Engineer: How does a nanobody grip a site where aromatic and aliphatic side chains lie among charged ones? It has to cover the greasy surface without stranding a charge. The target is an ABM domain-containing protein from a Gammaproteobacteria bacterium.

Target sequence: MPEEDNLVAHFCTYKRWQLRDRDNLEALRKLVAEEIVPRYAILPGCQKLSLELIDESDAVLTIQVWDDRTTWETVLQSEAYARWFREYQPILELWDELAIFVDEWTADALGIDPPGQSD

Starting nanobody: EVQLLESGGGLVQAGDSLRLSCAASGRTSNLNLFGWFRQAPGKEREFVAAILTSDGSTYYADSVKGRFTISRDNAKNTVYLQMNSLKPEDTAIYYCAAQRALATVIVPDPERYAYWGQGTQVTVSS

Structure prediction before any mutation:
Amino acid sequence: MPEEDNLVAHFCTYKRWQLRDRDNLEALRKLVAEEIVPRYAILPGCQKLSLELIDESDAVLTIQVWDDRTTWETVLQSEAYARWFREYQPILELWDELAIFVDEWTADALGIDPPGQSD
Amino acid sequence: EVQLLESGGGLVQAGDSLRLSCAASGRTSNLNLFGWFRQAPGKEREFVAAILTSDGSTYYADSVKGRFTISRDNAKNTVYLQMNSLKPEDTAIYYCAAQRALATVIVPDPERYAYWGQGTQVTVSS
């Protein structure tokens, strides 16, 4: 049987956060760019991490793009990630000063490129 | 800071039930992973159960599966461990543990939890 994941391009995780203060956005942006993105970049299969401001709200969305769900699950259970996780704790403390966790979800991103188009 | 306080421990007979509670206070806004661990005298701390509050996912150690249930009060930062059909080998200090929201899969590793309670004693007599 063909694999049911042939239509899946990559795997995404999403977390929504409420800024504790609207003025925290620039500090949050700098923390993501300078500390968080580089740390995620060393994790195998993590393609991208982005930060989005939700409309004209005090809410932001953090988005991670991974090769696939299996890679994401495997990495999170690995010994290398356990070491990474311990080193990441100071970042979580800084983040907690700026934003409040609201919710999270995951999704498979489906391939939707038109025929004959390529990157 | 985050503080976790366990309650509900005690002395019971084999076959009895107990419900443990873990109340979180302080800077709790970003906690989304809660777990229960236990430690018997002379043994290492052992994973019991965990819950990820975002989707309600749970995970149980094989030794308690089917007998223990972890749950969370939707309106409170309180996590429960319902322990049914208790056995003498369940005798231990039970610890509540918690961690901030990060992209996580539940794993039975105490090092994945940053915050810990003081523990509550559960003693099951034969």

Analyst: All structures and binding outcomes here come from a predictive model, not from measurement. Numbering is sequential along each chain, not by an antibody scheme. At the start, the binder's CDR1 and CDR2 meet the target strand around Phe101, while CDR3 reaches across the target's helices. Each variant is compared with the incumbent, the best design so far.

Engineer: What happens with arginine in place of the binder's Asn30, in CDR1, and proline in place of Ala103, in CDR3?

Analyst: Computed binding goes down sharply, and the model cannot place the binder reliably. Asn30 hydrogen-bonds to the target's Asp96 and the backbone of Ala99 and Phe101, while Ala103 only grazes the target. Arginine may be too long, or proline may distort the loop; the pair leaves that open.

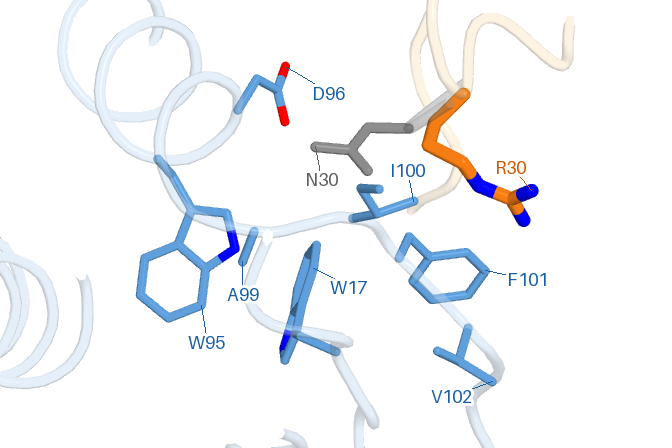
Arginine in place of Asn30 near target Asp96, Ala99 and Phe101, with the old side chain gray, the new one orange and target residues blue. These views use one predicted model apiece and draw its polar contacts as dashes; a bond that most other predictions lack is treated as absent in the text.

Engineer: And valine in place of Asn30, alone?

Analyst: Again computed binding goes down steeply, with no dependable pose. Valine is similar in size, but its side chain cannot form hydrogen bonds, which suggests the amide's bonding to the target strand matters.

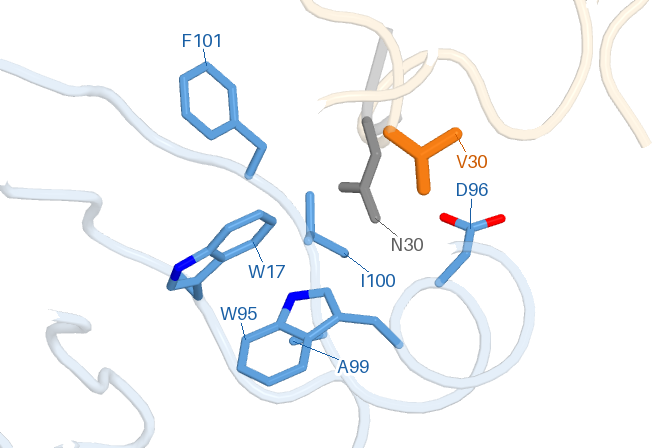
Valine in place of Asn30, laid onto the earlier design's pose, near target Asp96, Ala99 and Phe101.

Engineer: How about serine in place of Leu102, in CDR3?

Analyst: Computed binding holds about level. Leucine lies against the target's Phe85, Tyr88 and Leu92; in a shifted pose, serine meets Trp17 and Trp95. The backbone hydrogen bond to target Lys15 passes to the binder's Ala101 and Ala103, perhaps offsetting the lost hydrocarbon. The incumbent stays.

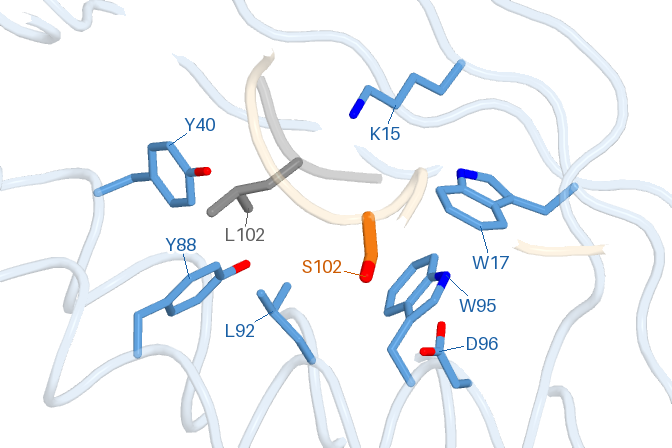
Serine in place of Leu102, among target Trp17, Tyr88, Leu92 and Trp95.

Engineer: What about glutamate in place of Ala101 with tyrosine in place of Glu111, both in CDR3?

Analyst: Computed binding goes down a long way, and the pose becomes uncertain. Ala101 rests on the target's Phe101, and Glu111 forms a salt bridge with its Arg86. Crowding a charge against a ring could hurt, as could losing the bridge.

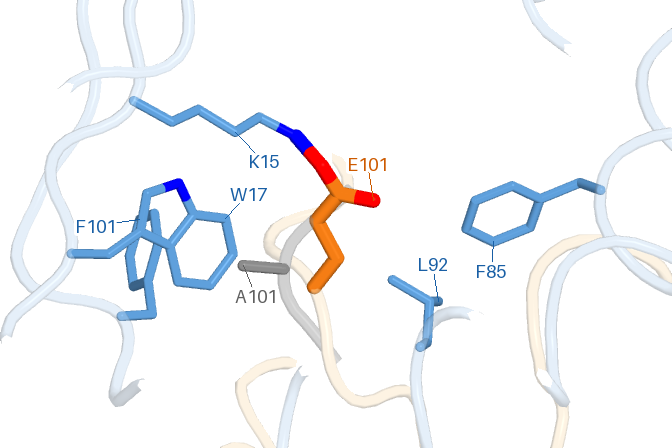
Glutamate in place of Ala101, near target Lys15, Trp17 and Phe101.

Engineer: Suppose we put phenylalanine in place of Arg112, in CDR3.

Analyst: Computed binding goes up, and this becomes the incumbent. Arginine hydrogen-bonded to the backbone of target Leu76; phenylalanine nestles against Tyr81, Ala82 and Phe85, a patch that plausibly prefers a ring to a charge. The binder's Leu102 also picks up target Trp17 and Trp95.

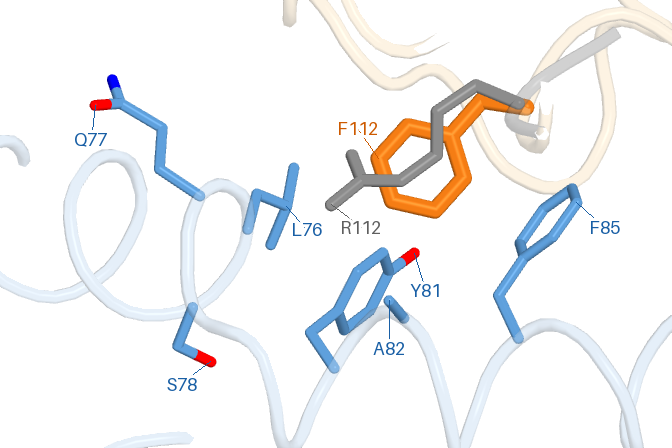
Phenylalanine in place of Arg112, beside target Tyr81, Ala82 and Phe85.

Engineer: Keeping that, what of threonine in place of Arg27, in CDR1, and lysine in place of Arg100, in CDR3?

Analyst: The pair sends computed binding down. Threonine gives up the salt bridge that Arg27 now makes with target Glu97. Lysine bridges to target Glu93 and Asp96 but loses arginine's contact with Leu92. Either loss could be responsible.

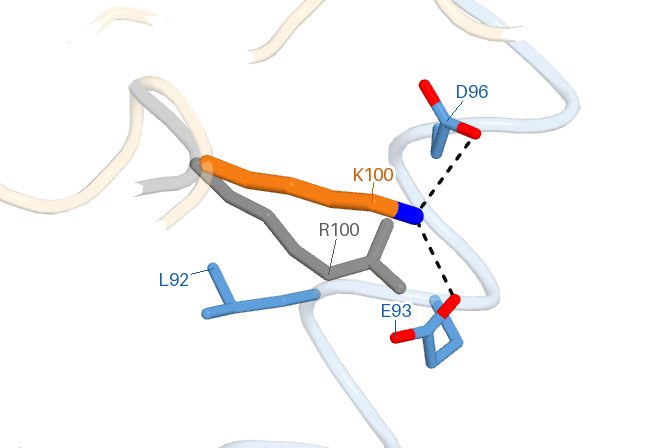
Lysine in place of Arg100, with target Leu92, Glu93 and Asp96.

Engineer: And leucine in place of Ser29, in CDR1?

Analyst: Computed binding goes down substantially. Serine only brushes the target's Ile100 and Phe101, whereas leucine presses against Ile100. Meanwhile the binder's Ala103, Thr104 and Val105 lose contacts with target Tyr88, Lys15 and Tyr81, so the added bulk may unsettle CDR3 from a distance.

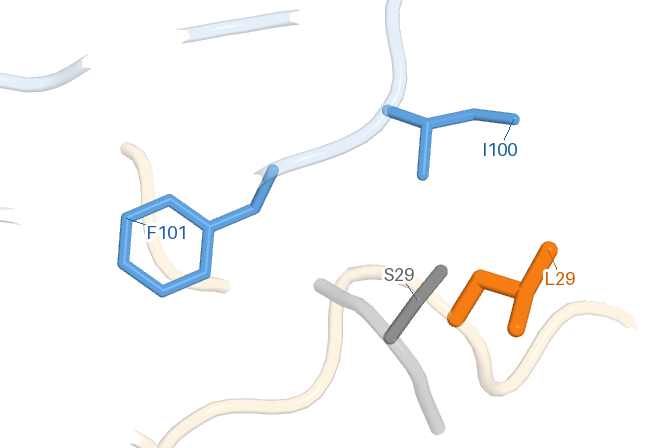
Leucine in place of Ser29, next to target Ile100 and Phe101.

Engineer: What does valine in place of Ile106, in CDR3, do?

Analyst: Computed binding goes up, giving a new incumbent. Isoleucine had no lasting contact, yet the smaller valine reaches the target's Leu76 and Tyr81. The binder's Thr104 settles against target Trp72 and Leu76, and the Ala103 backbone bonds to target Lys15. Trimming a carbon seems to let the loop reseat.

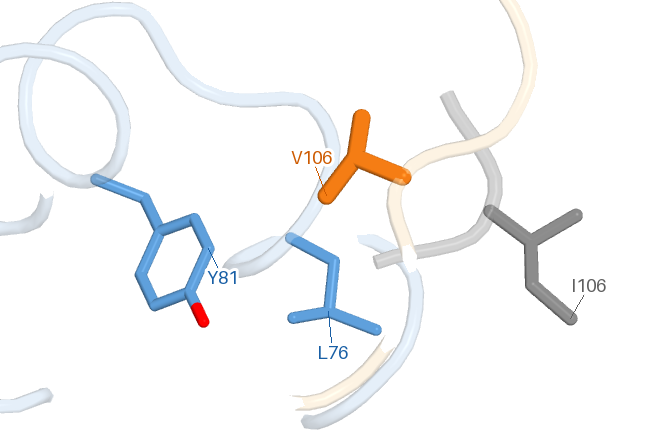
Valine in place of Ile106, with target Leu76 and Tyr81.

Engineer: From there, aspartate in place of Ala103 and leucine in place of Val105, both in CDR3?

Analyst: Down goes computed binding, by a wide margin. Alanine had its backbone bond to target Lys15 and lay against Phe85 and Tyr88; aspartate trades these for hydrogen bonds to Tyr40 and Gln64. Leucine loses even valine's faint touch on target Leu76. A buried charge is a suspect, but this pair cannot isolate it.

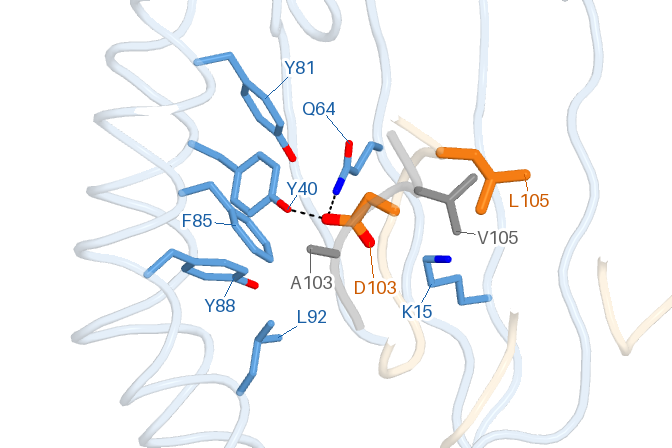
Aspartate in place of Ala103 and leucine in place of Val105, with target Lys15, Tyr40, Gln64 and Tyr88.

Engineer: What if aspartate in place of Ala103 comes with serine in place of Pro108, also in CDR3?

Analyst: Computed binding again goes down heavily. Aspartate loses alanine's contacts, making a backbone hydrogen bond to target Tyr81 instead. Neither proline nor serine holds onto the target, though removing proline might loosen the loop.

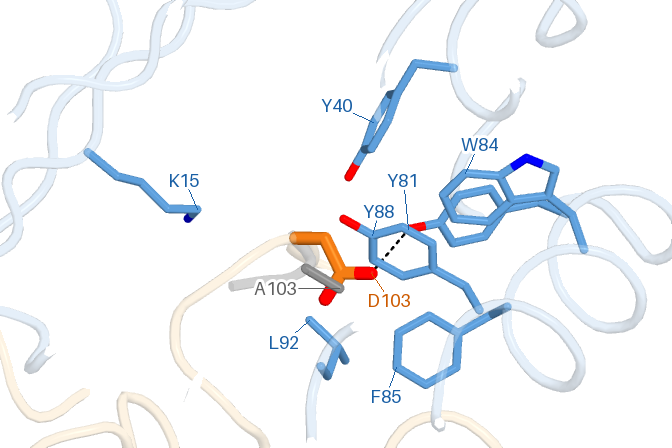
Aspartate in place of Ala103, among target Lys15, Tyr81, Phe85 and Tyr88.

Engineer: How does aspartate in place of Ser29 fare?

Analyst: Computed binding is essentially unchanged, so the incumbent stands. Aspartate adds a salt bridge to target Arg20, contact with Ile100 and a backbone hydrogen bond with Phe101. The cost of shedding its water may cancel those gains. Given the leucine result, this position seems to prefer something small and polar.

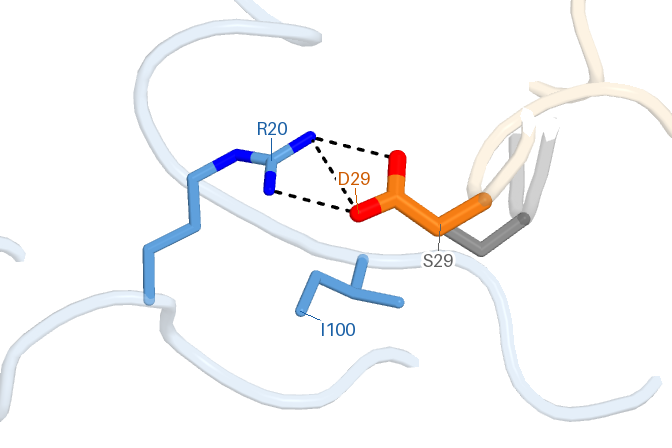
Aspartate in place of Ser29, with target Arg20 and Ile100.

Engineer: And aspartate in place of Ala103 by itself?

Analyst: Computed binding goes down sharply, so this substitution is damaging without any partner. It touches target Tyr88 and hydrogen-bonds to Tyr40, but the Lys15 bond and Phe85 contact vanish. A carboxylate is probably too costly to bury among these rings.

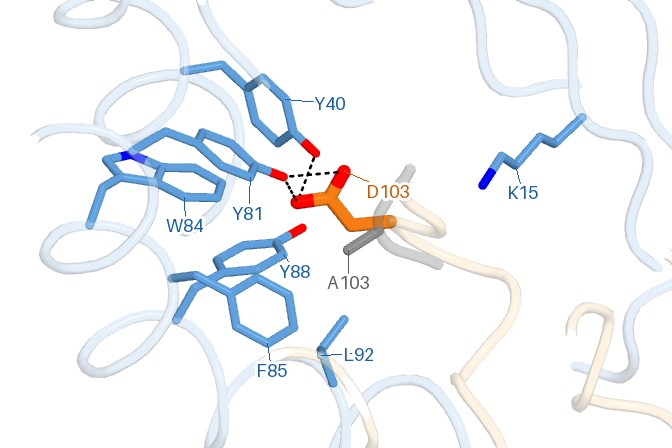
Aspartate in place of Ala103, near target Lys15, Tyr40, Phe85 and Tyr88.

Engineer: What about asparagine in place of Gly56, in CDR2, with serine in place of Thr104, in CDR3?

Analyst: Computed binding goes up, and both carry forward in the new incumbent. Position 56 stays clear of the target, and serine meets target Trp72 and Leu76 just as threonine did. The contacts do not explain the gain, and neither substitution can take the credit alone.

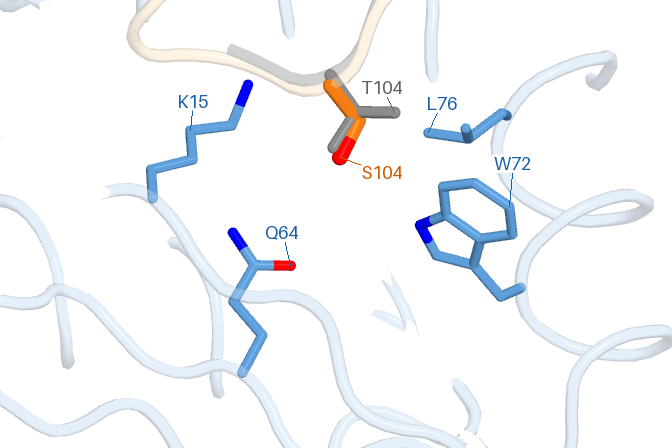
Serine in place of Thr104, beside target Trp72 and Leu76.

Engineer: Then valine in place of Arg100 with tryptophan in place of Phe112?

Analyst: Computed binding goes down drastically, leaving no trustworthy pose. Valine cannot reproduce arginine's salt bridge to target Asp96, and tryptophan may be too large for the patch at Tyr81, Ala82 and Phe85. Their shares are unknown.

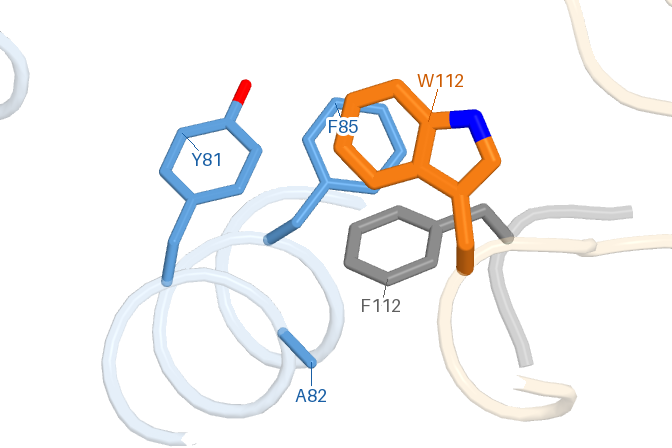
Tryptophan in place of Phe112, with target Tyr81, Ala82 and Phe85.

Engineer: And aspartate in place of Asn30 with lysine in place of Phe112?

Analyst: Here too computed binding goes down steeply, and the binder's placement is unresolved. Aspartate lacks asparagine's side-chain hydrogen donor and would face the like charge of target Asp96. Lysine would return a charge to the patch phenylalanine covers. Either could be enough.

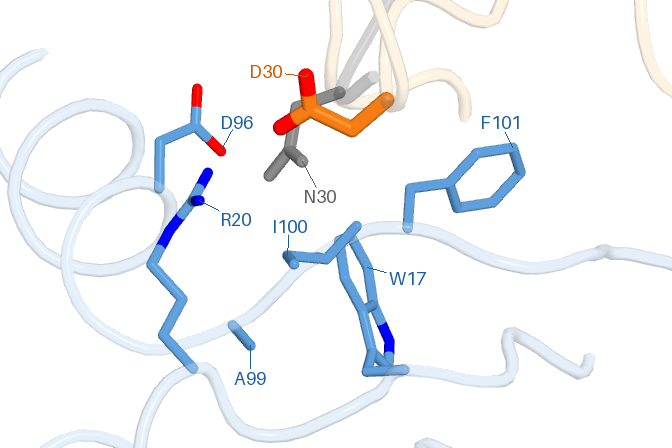
Aspartate in place of Asn30, laid onto the earlier design's pose, near target Asp96, Ala99 and Phe101.

Engineer: What happens with phenylalanine in place of Val105?

Analyst: Computed binding hardly moves, and the incumbent remains. Valine skims target Leu76, and phenylalanine only skims Leu76 and Glu104. A bigger hydrophobe apparently earns little where it finds nothing to fill.

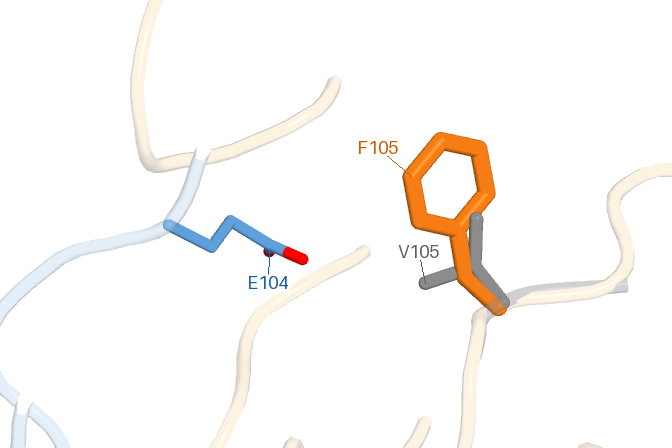
Phenylalanine in place of Val105, with target Glu104.

Engineer: And leucine in place of Phe112?

Analyst: That takes computed binding down. Leucine keeps target Tyr81 and Phe85 but misses Ala82, and the binder's Ala103 loses its bond to target Lys15. Hydrophobicity alone seems insufficient; the flat ring probably fits better.

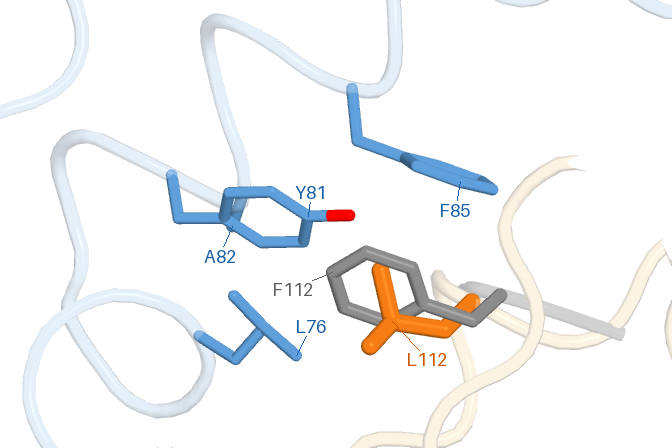
Leucine in place of Phe112, near target Tyr81, Ala82 and Phe85.

Engineer: What about lysine in place of Arg100 on its own?

Analyst: Computed binding goes down sharply. Lysine again bridges to target Glu93 and Asp96 and leaves Leu92, while the binder's Leu102 and Ala103 lose target Trp95 and Phe85. Arginine's broad, flat end may help seat the loop in a way charge alone cannot. The earlier pair containing lysine fell less, but on a different incumbent.

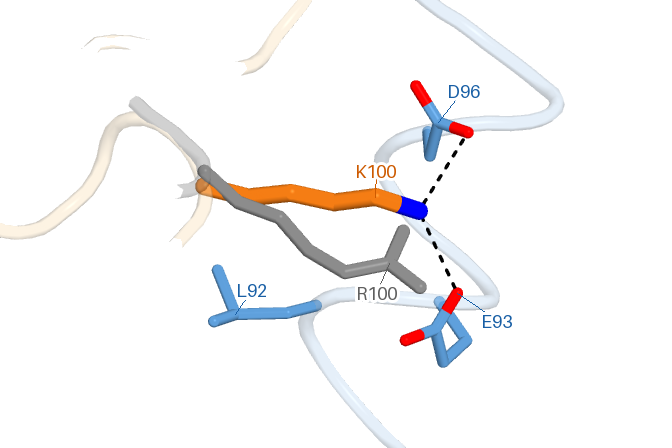
Lysine in place of Arg100, beside target Leu92, Glu93 and Asp96.

Engineer: Which design comes out best overall?

Analyst: The one carrying Asn56, Ser104, Val106 and Phe112. Its computed binding is far above the start's, and its interface is predicted with confidence.

Final nanobody: EVQLLESGGGLVQAGDSLRLSCAASGRTSNLNLFGWFRQAPGKEREFVAAILTSDNSTYYADSVKGRFTISRDNAKNTVYLQMNSLKPEDTAIYYCAAQRALASVVVPDPEFYAYWGQGTQVTVSS

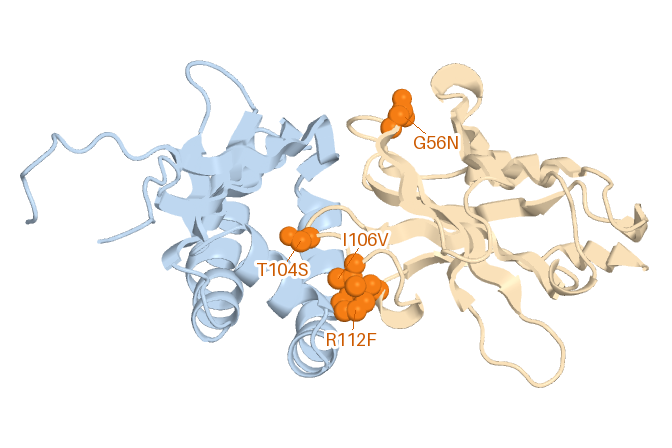
The whole final complex, with the target pale blue, the binder pale orange and side chains that differ from the start as orange spheres.

Engineer: So what does this target want from a binder?

Analyst: The predictions favor precise polar anchors around a closely fitted hydrophobic CDR3. The binder's Asn30 supplies an amide for the target's Asp96 and adjoining strand, and Arg100 both pairs with target Asp96 and lies along Leu92. At binder position 112, phenylalanine best suits target Tyr81, Ala82 and Phe85. Position 103 favors alanine against the target's rings, and 106 favors valine over isoleucine.

The binder's Ala101 and Ala103 hold target Lys15 through their backbones. Its Arg27 and Glu111 pair with target Glu97 and Arg86, though neither is changed alone. Leu102 covers target Trp17 and Trp95, yet that position tolerated serine in the starting design, and 105 accepts a ring without benefit.

The predictions argue against a bulky hydrophobe at binder position 29, losing the amide at 30, lysine at 100, an acid at 103, and arginine or leucine at 112. On this surface, an extra salt bridge or hydrogen bond does not by itself raise computed binding.